# A Minibinder on the HTH lysR-Type Domain

## The surface and the starting contacts

The target is an HTH lysR-type domain-containing protein from the Terrabacteria group. LysR-type proteins are bacterial transcription regulators that use this kind of domain to bind DNA. The binder, a small helical protein of 76 residues, covers a mostly nonpolar surface formed by several target helices, together with the chain's first few residues and its last ones. Backbone groups exposed at the edges of that surface offer places for hydrogen bonds.

Every structure and every verdict below was computed; no affinity was measured, and whether any of these designs really binds is unknown.

Target sequence: MLDERIVFFMTVVEEGSFSAAARKLLVSQPAVSQRVSALEAAVGAPLFDRSGYRPLPTETGRLLYEGVHAINLACDG

Starting binder sequence: DIFEFAENFKDPELKKIAEEAVKHYKTVGEYFDRARKYLEDGGLDLENEEDKKEFMYLMFALLIAYIRERAKAQNQ

Predicted starting complex, target first:
Amino acid sequence: MLDERIVFFMTVVEEGSFSAAARKLLVSQPAVSQRVSALEAAVGAPLFDRSGYRPLPTETGRLLYEGVHAINLACDG
Amino acid sequence: DIFEFAENFKDPELKKIAEEAVKHYKTVGEYFDRARKYLEDGGLDLENEEDKKEFMYLMFALLIAYIRERAKAQNQ
């Protein structure tokens, strides 16, 4: 089953912001941020570039998103 | 913990698949096709719910290993 930290990461990518992901997941924005930061520490690289107006996935973040999506499709299909 | 599991695969062939990922596969999809074939040839049946859970766990572990290796390679 999918790790909660990965679920939160996927939601931020899909919603386009930490605040929108928090609303969808029915948690606080700090809770989303903490889970994503824990995931970044566990994989050893940033998953979002936070330097701009809104968070954008890094190359590592895009690879993780693509991989999770592919696994879900293979198992749902 | 899936992150700890991904750090040290006990199955030597899974370990090899994870180590070759950065060298041989330009896309996560190609890497997954190789891993999927190995797991299914080993007997996991995706129509069986328990096998599907094991398959997902192993595939996510392989993905984590790939991502970590990719991050290390960028620092070199």

In the starting model, helix 4 of the binder did most of the work. Binder L63 packed on target L64, G67, V68 and I71, and F60 reached L2, V68 and I71. Binder I67 and R70 touched L63, while F55, M56 and K52 sat against C75. Binder R68 hydrogen-bonded to the backbone of A42. Helix 3 contributed F32, against G67, A70 and I71, and helix 1 contributed F3, against R5, L39 and A42.

## Binder helices 3 and 4 over the target's G67–I71 stretch

The first mutant carried F32H, K53R, L63F and R68K. The model suggested that these mutations left affinity for the target far lower than before, so the starting design stood. H32 kept only I71 of the three residues F32 had packed on. F63 held all of L63's contacts, K68 still hydrogen-bonded to the A42 backbone, and position 53 touched nothing before or after. The smaller, more polar histidine may have suited this nonpolar patch less well, though the four mutations cannot be separated.

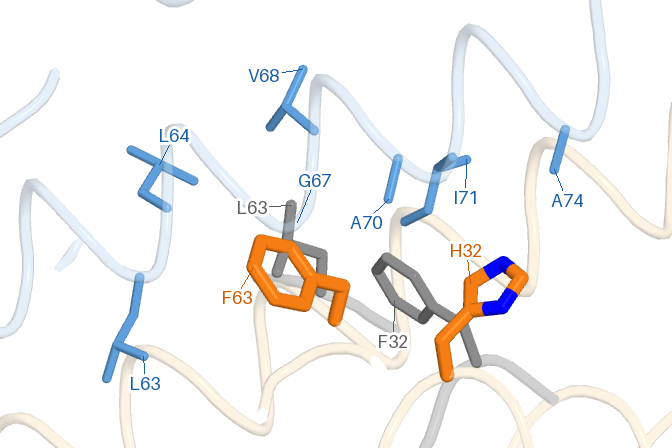
Close-up of L63F and F32H, with the old side chains gray, the new ones orange and target residues L63, L64, G67, V68, A70, I71 and A74 blue. Throughout, dashed lines are the polar contacts of just the one model drawn; a bond that most other predictions lack is treated as absent in the text.

The next mutant combined F32Y, F55N, I67E and R68A. On the matter of these four, predicted binding suffered badly, and the starting design was kept. The model could not place this binder reliably, so no new contacts can be read. The old ones were F32 on G67, A70 and I71, F55 on C75, I67 on L63 and L64, and R68 on A42 and V43. A likely contributor was I67E, which put a negative charge where a greasy side chain had met two leucines.

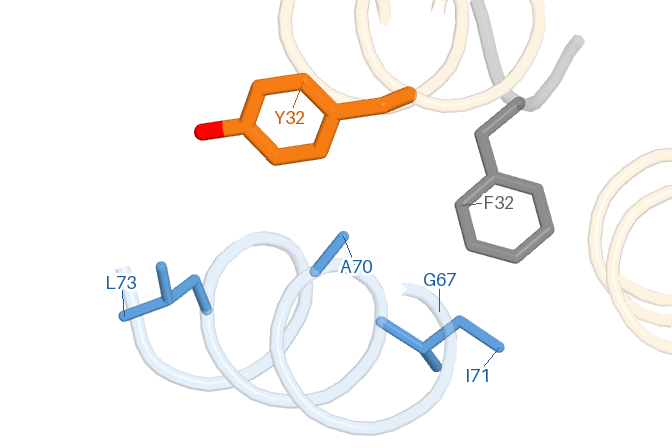
Close-up of F32Y, with the mutant laid onto the earlier design's pose and target residues G67, A70, I71 and L73 drawn.

## Binder position 60 and the start of the target chain

A single mutation followed, F60Q in helix 4. As for its outcome, the binder was predicted to end up binding better, and this became the best design so far. F60 had packed on L2, V68 and I71. The Q60 side chain kept L2 and hydrogen-bonded to the backbone of target M1 and D3. Nearby, M56 gained M1 and L2, and F55 gained A74, while L63 lost I71. The gain probably came from a polar side chain meeting backbone groups that phenylalanine could not hydrogen-bond.

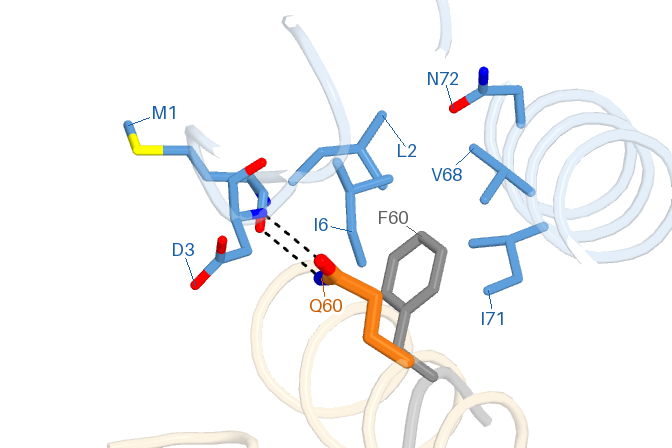
Close-up of F60Q, with target residues M1, L2, D3, I6, V68, I71 and N72 drawn.

The following mutant added F32Y, F55Y and R70G to that design. The model suggested that affinity for the target was lower than before, and the best design so far was unchanged. Y32 only grazed G67 and I71, Y55 was similarly loose against A74 and C75, and G70 lost R70's packing on L63. In helix 1, D1 lost its salt bridge with target R5, and F3 lost R5 and L39. Tyrosine's added hydroxyl may have fitted poorly at one or both aromatic sites, but the mutations came together.

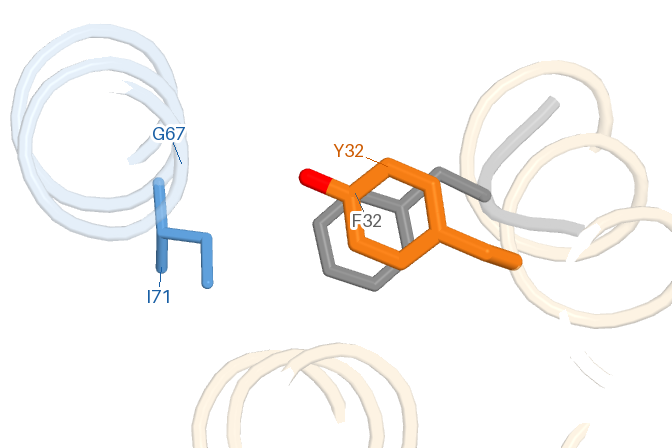
Close-up of F32Y, with the old binder laid onto the new pose and target residues G67 and I71 drawn.

## The middle of binder helix 4 and its neighbours

I2V, M56N, L63P and R68M were tried together. On the matter of this set, predicted binding suffered greatly, leaving the best design so far in place. The model gave no dependable placement for the mutant. Before the change, I2 packed on D3, M56 on M1, L2, I71 and C75, and L63 on L64, G67 and V68, with R68 bonded to the A42 backbone. Proline tends to disrupt helices, so L63P in the middle of helix 4 is a plausible cause, though not an isolated one.

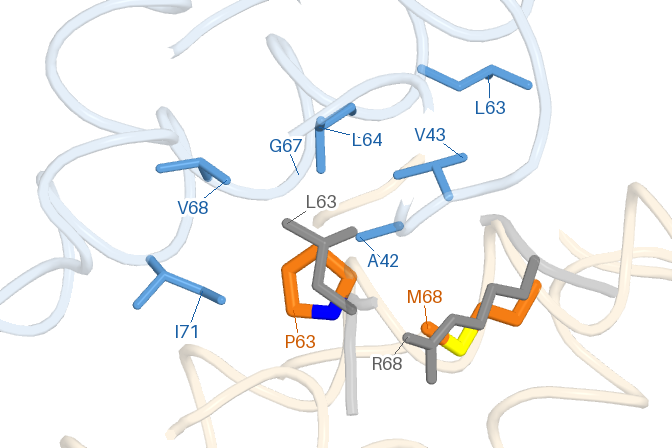
Close-up of L63P and R68M, with target residues A42, V43, L63, L64, G67, V68 and I71 drawn.

Another mutant joined F3I, F55I, I67V and R70S. As for these mutations, the binder was predicted to end up binding far worse, and it was not carried forward. The binder shifted on the target. I3 lost R5, L39 and A42, and I55 lost A74 and C75, while S70 only brushed L63. V67 still packed on V43, L63 and L64, so its own contacts do not point to it as the problem. Losing two aromatic rings may have loosened both ends of the interface.

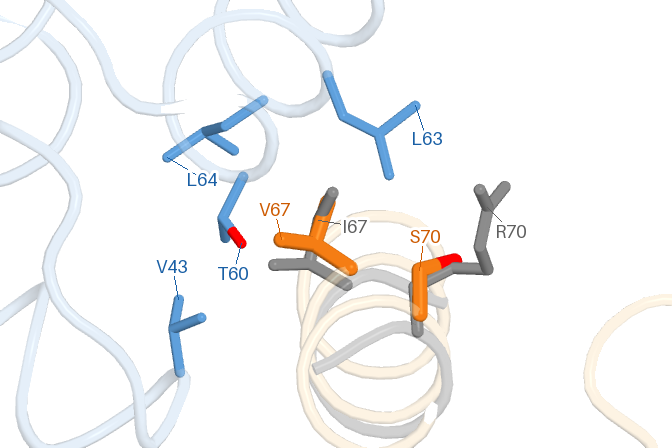
Close-up of I67V and R70S, with target residues V43, T60, L63 and L64 drawn.

D1L, R36F, I67M and R68E came next. The model suggested that affinity was lower than before, and the best design so far held its place. Several contacts grew: L1 packed on R5 and A42, F36 settled on A74, and M67 added T60 to V43, L63 and L64. E68, however, kept V43 but lost the hydrogen bond to the A42 backbone, and F3 lost all three of its target residues. Extra nonpolar contact evidently did not make up for the losses, whichever mutation caused them.

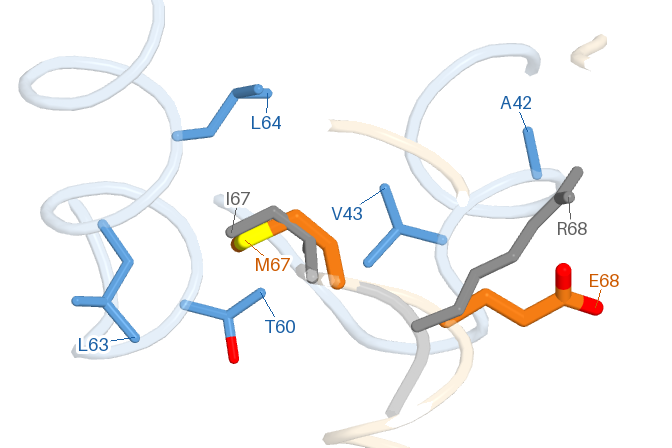
Close-up of I67M and R68E, with target residues A42, V43, T60, L63 and L64 drawn.

## Binder helix 1, and position 63 again

F3Y was then tested alone. On the matter of this mutation, predicted binding suffered, so F3 stayed in the best design so far. F3 had packed on R5, L39 and A42; Y3 had no steady target contact. The D1 salt bridge with R5 disappeared, and F32 lost G67 and A70. Perhaps the added hydroxyl was poorly accommodated among those neighbours.

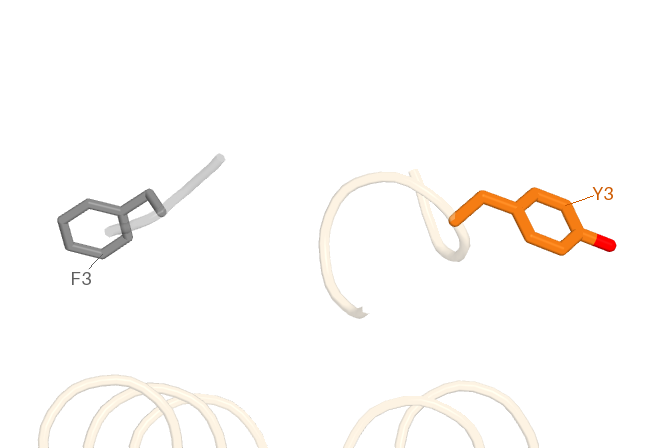
Close-up of F3Y, with the old binder laid onto the new pose and no target residue close enough to be drawn.

L63K was also tested alone. As for this mutation, the binder was predicted to end up binding far worse, and L63 was retained. It had packed on L64, G67 and V68; with lysine there, the model no longer placed the binder with confidence. Burying a positive charge against nonpolar residues is costly, which probably explains the size of the drop.

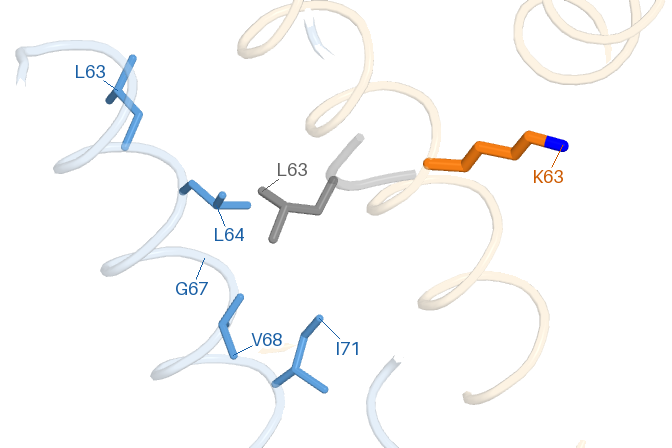
Close-up of L63K, with the mutant laid onto the earlier design's pose and target residues L63, L64, G67, V68 and I71 drawn.

F3Y returned in company with F32L, I67V and A73L. The model suggested that affinity was higher than before, and this mutant became the best design so far. Y3 now packed on D3, R5, L39 and A42 and hydrogen-bonded to D3. L32 kept only G67, V67 kept V43, L63 and L64, and L73 touched nothing, as A73 had not. L63 regained I71, while D1 lost its salt bridge with R5. Since F3Y alone had done worse, its neighbours may have mattered; the smaller L32 is one candidate, but no mutant isolated it.

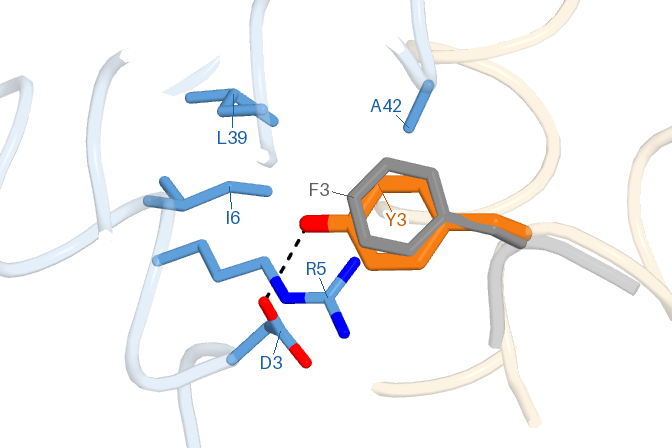
Close-up of F3Y, with target residues D3, R5, I6, L39 and A42 drawn.

## Binder position 32 and the helix 4 edge

From there, I2T, L32R, R68Q and R70M were combined. On the matter of this group, predicted binding suffered severely, and the best design so far was unchanged. Q68 still bonded to the A42 backbone and packed on V43, and M70 still packed on L63. R32 exchanged G67 for A70, T2 lost a slight touch on D3, and Y3 lost its hydrogen bond to D3 and its packing on D3 and R5. The positive charge at position 32 was probably unwelcome on this nonpolar patch.

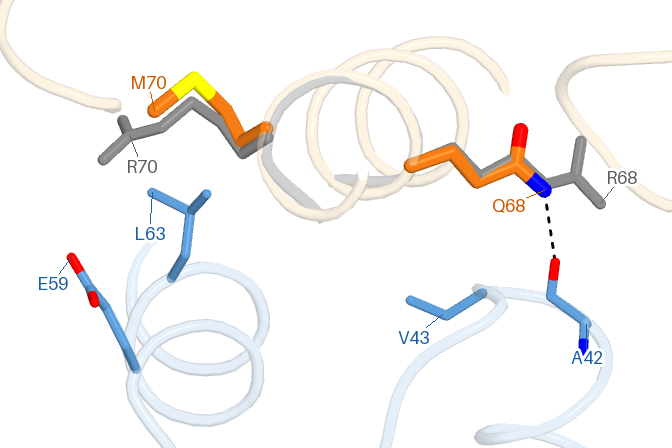
Close-up of R68Q and R70M, with target residues A42, V43, E59 and L63 drawn.

D1S, L58I and Q74A were next. As for these three, the binder was predicted to end up binding better, giving a new best design so far. The contacts do not explain why. S1 and I58 touched nothing, as D1 and L58 had not, and A74 gave up Q74's packing on E59 and hydrogen bond to T60. The one gain was I2 packing on D3.

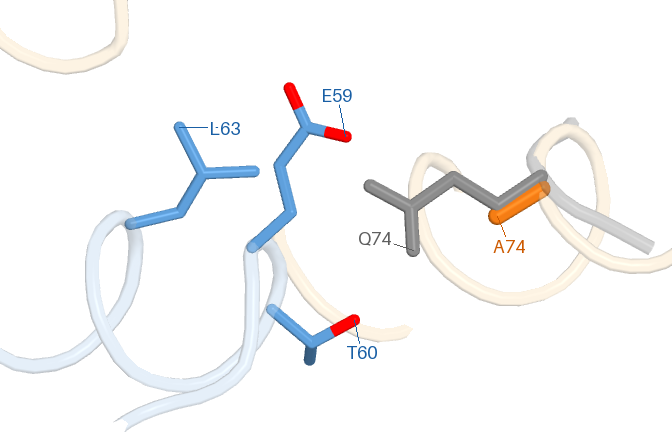
Close-up of Q74A, with target residues E59, T60 and L63 drawn.

Y3F, L32F, K52R and V67I put phenylalanine back at positions 3 and 32 and isoleucine at 67. The model suggested that affinity was lower than before, so the best design so far kept Y3, L32, K52 and V67. F3 held the packing on D3, R5, L39 and A42 but lost the hydrogen bond to D3, having no hydroxyl. F32 added A70 and I67 added L63, yet R52 lost K52's hydrogen bond to the C75 backbone. The lost polar contacts may have outweighed the added packing.

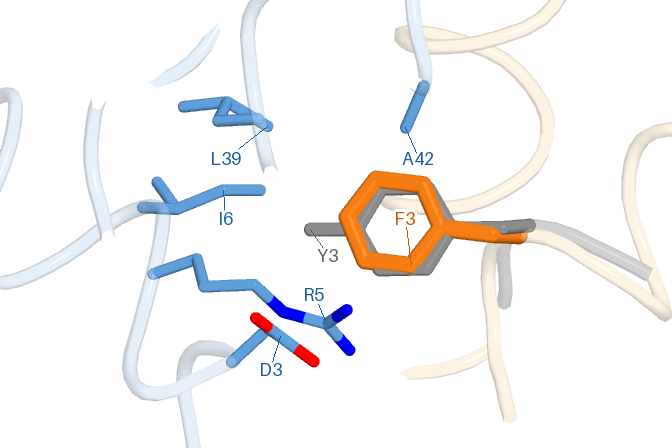
Close-up of Y3F, with target residues D3, R5, I6, L39 and A42 drawn.

L32N, M56E, V67K and R68L followed. On the matter of these mutations, predicted binding suffered heavily, and none was kept. The mutant had no trustworthy placement. L32 had packed on G67 and I71, M56 on M1, L2, I71 and C75, and V67 on V43 and L64, with R68 bonded to the A42 backbone. Three polar or charged side chains replacing nonpolar ones probably weakened the interface, though their shares are unknown.

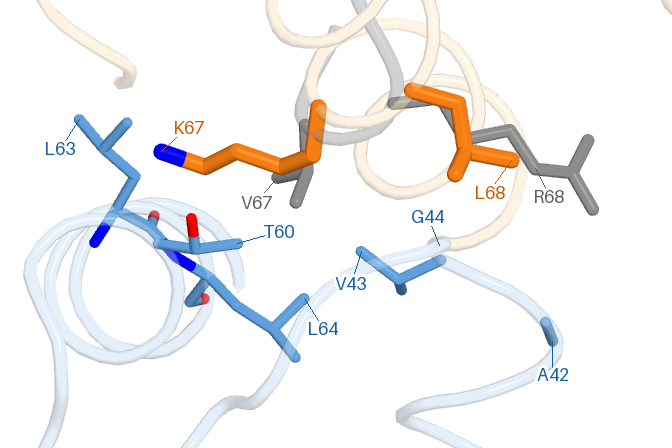
Close-up of R68L and V67K, with the mutant laid onto the earlier design's pose and target residues A42, V43, G44, T60, L63 and L64 drawn.

## Binder positions 20 and 54

E20D was a single mutation in helix 2. As for its effect, the binder was predicted to end up binding about as well as before, and E20 was kept. Neither side chain touched the target, and the negative charge was preserved, so little change is unsurprising.

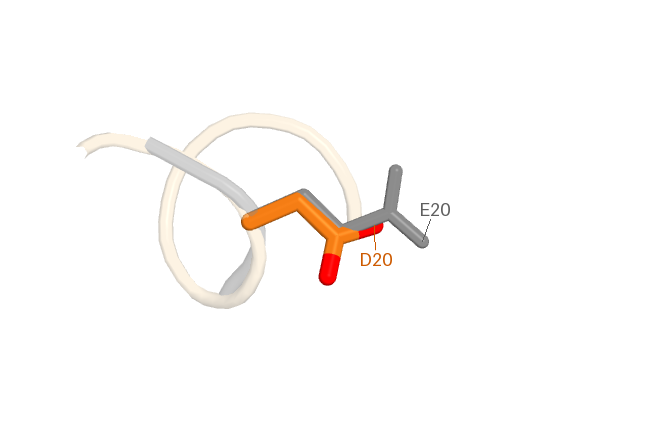
Close-up of E20D, with no target residue close enough to be drawn.

E54K, in helix 4, reversed a charge. The model suggested that it left affinity about where it was, and E54 remained. Neither residue had a steady target contact, which probably explains why even a charge reversal mattered so little.

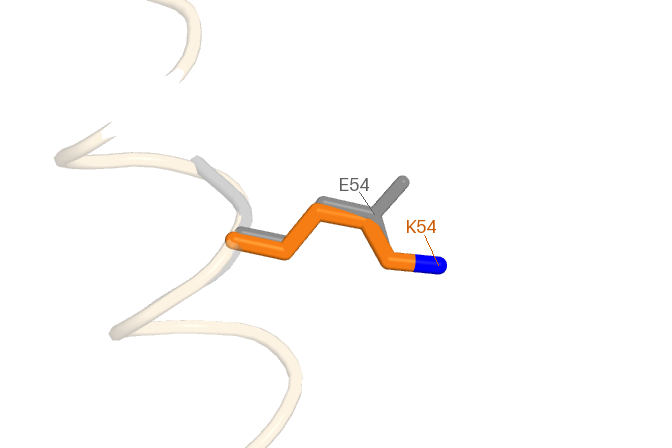
Close-up of E54K, with no target residue close enough to be drawn.

The overall best was therefore the mutant that added D1S, L58I and Q74A to F60Q, F3Y, F32L, I67V and A73L. It was predicted to bind far better than the starting design.

Final binder sequence: SIYEFAENFKDPELKKIAEEAVKHYKTVGEYLDRARKYLEDGGLDLENEEDKKEFMYIMQALLIAYVRERAKLANQ

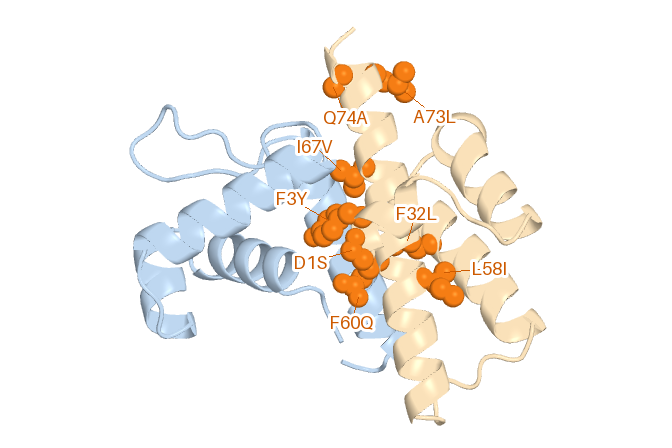
The whole final complex, with the target pale blue, the binder pale orange and the side chains that differ from the start shown as orange spheres.

## What this target wants from a binder

The predictions favor a nonpolar helix 4 core with polar side chains at its edges. Position 63 is the clearest case: leucine suits L64, G67, V68 and I71, and lysine alone was heavily penalized. Position 60 favors glutamine, which alone improved the prediction by reaching the backbone of M1 and D3.

Other preferences are less certain because mutations came together. Phenylalanine at 55 and methionine at 56 serve the region around C75, and every mutant that replaced either did worse. Position 67 seems to want a modest nonpolar side chain against V43 and L64; valine is in the best design, and both mutants with a charge there fell far behind. At 68, arginine bonds to the A42 backbone. Lysine and glutamine kept that bond but appeared only in losing combinations, so its value is unproven. Lysine at 52 makes a similar bond to C75.

Positions 3 and 32 are best considered together. Tyrosine at 3 did worse beside F32 but was part of a better combination with L32. At 32, leucine is the current choice, while histidine, asparagine and arginine all appeared in mutants that fared far worse.

The predictions advise against charge in the nonpolar core and proline within helix 4. They also caution against judging by contact alone: some mutants gained packing and still lost ground, and one improved with little visible reason.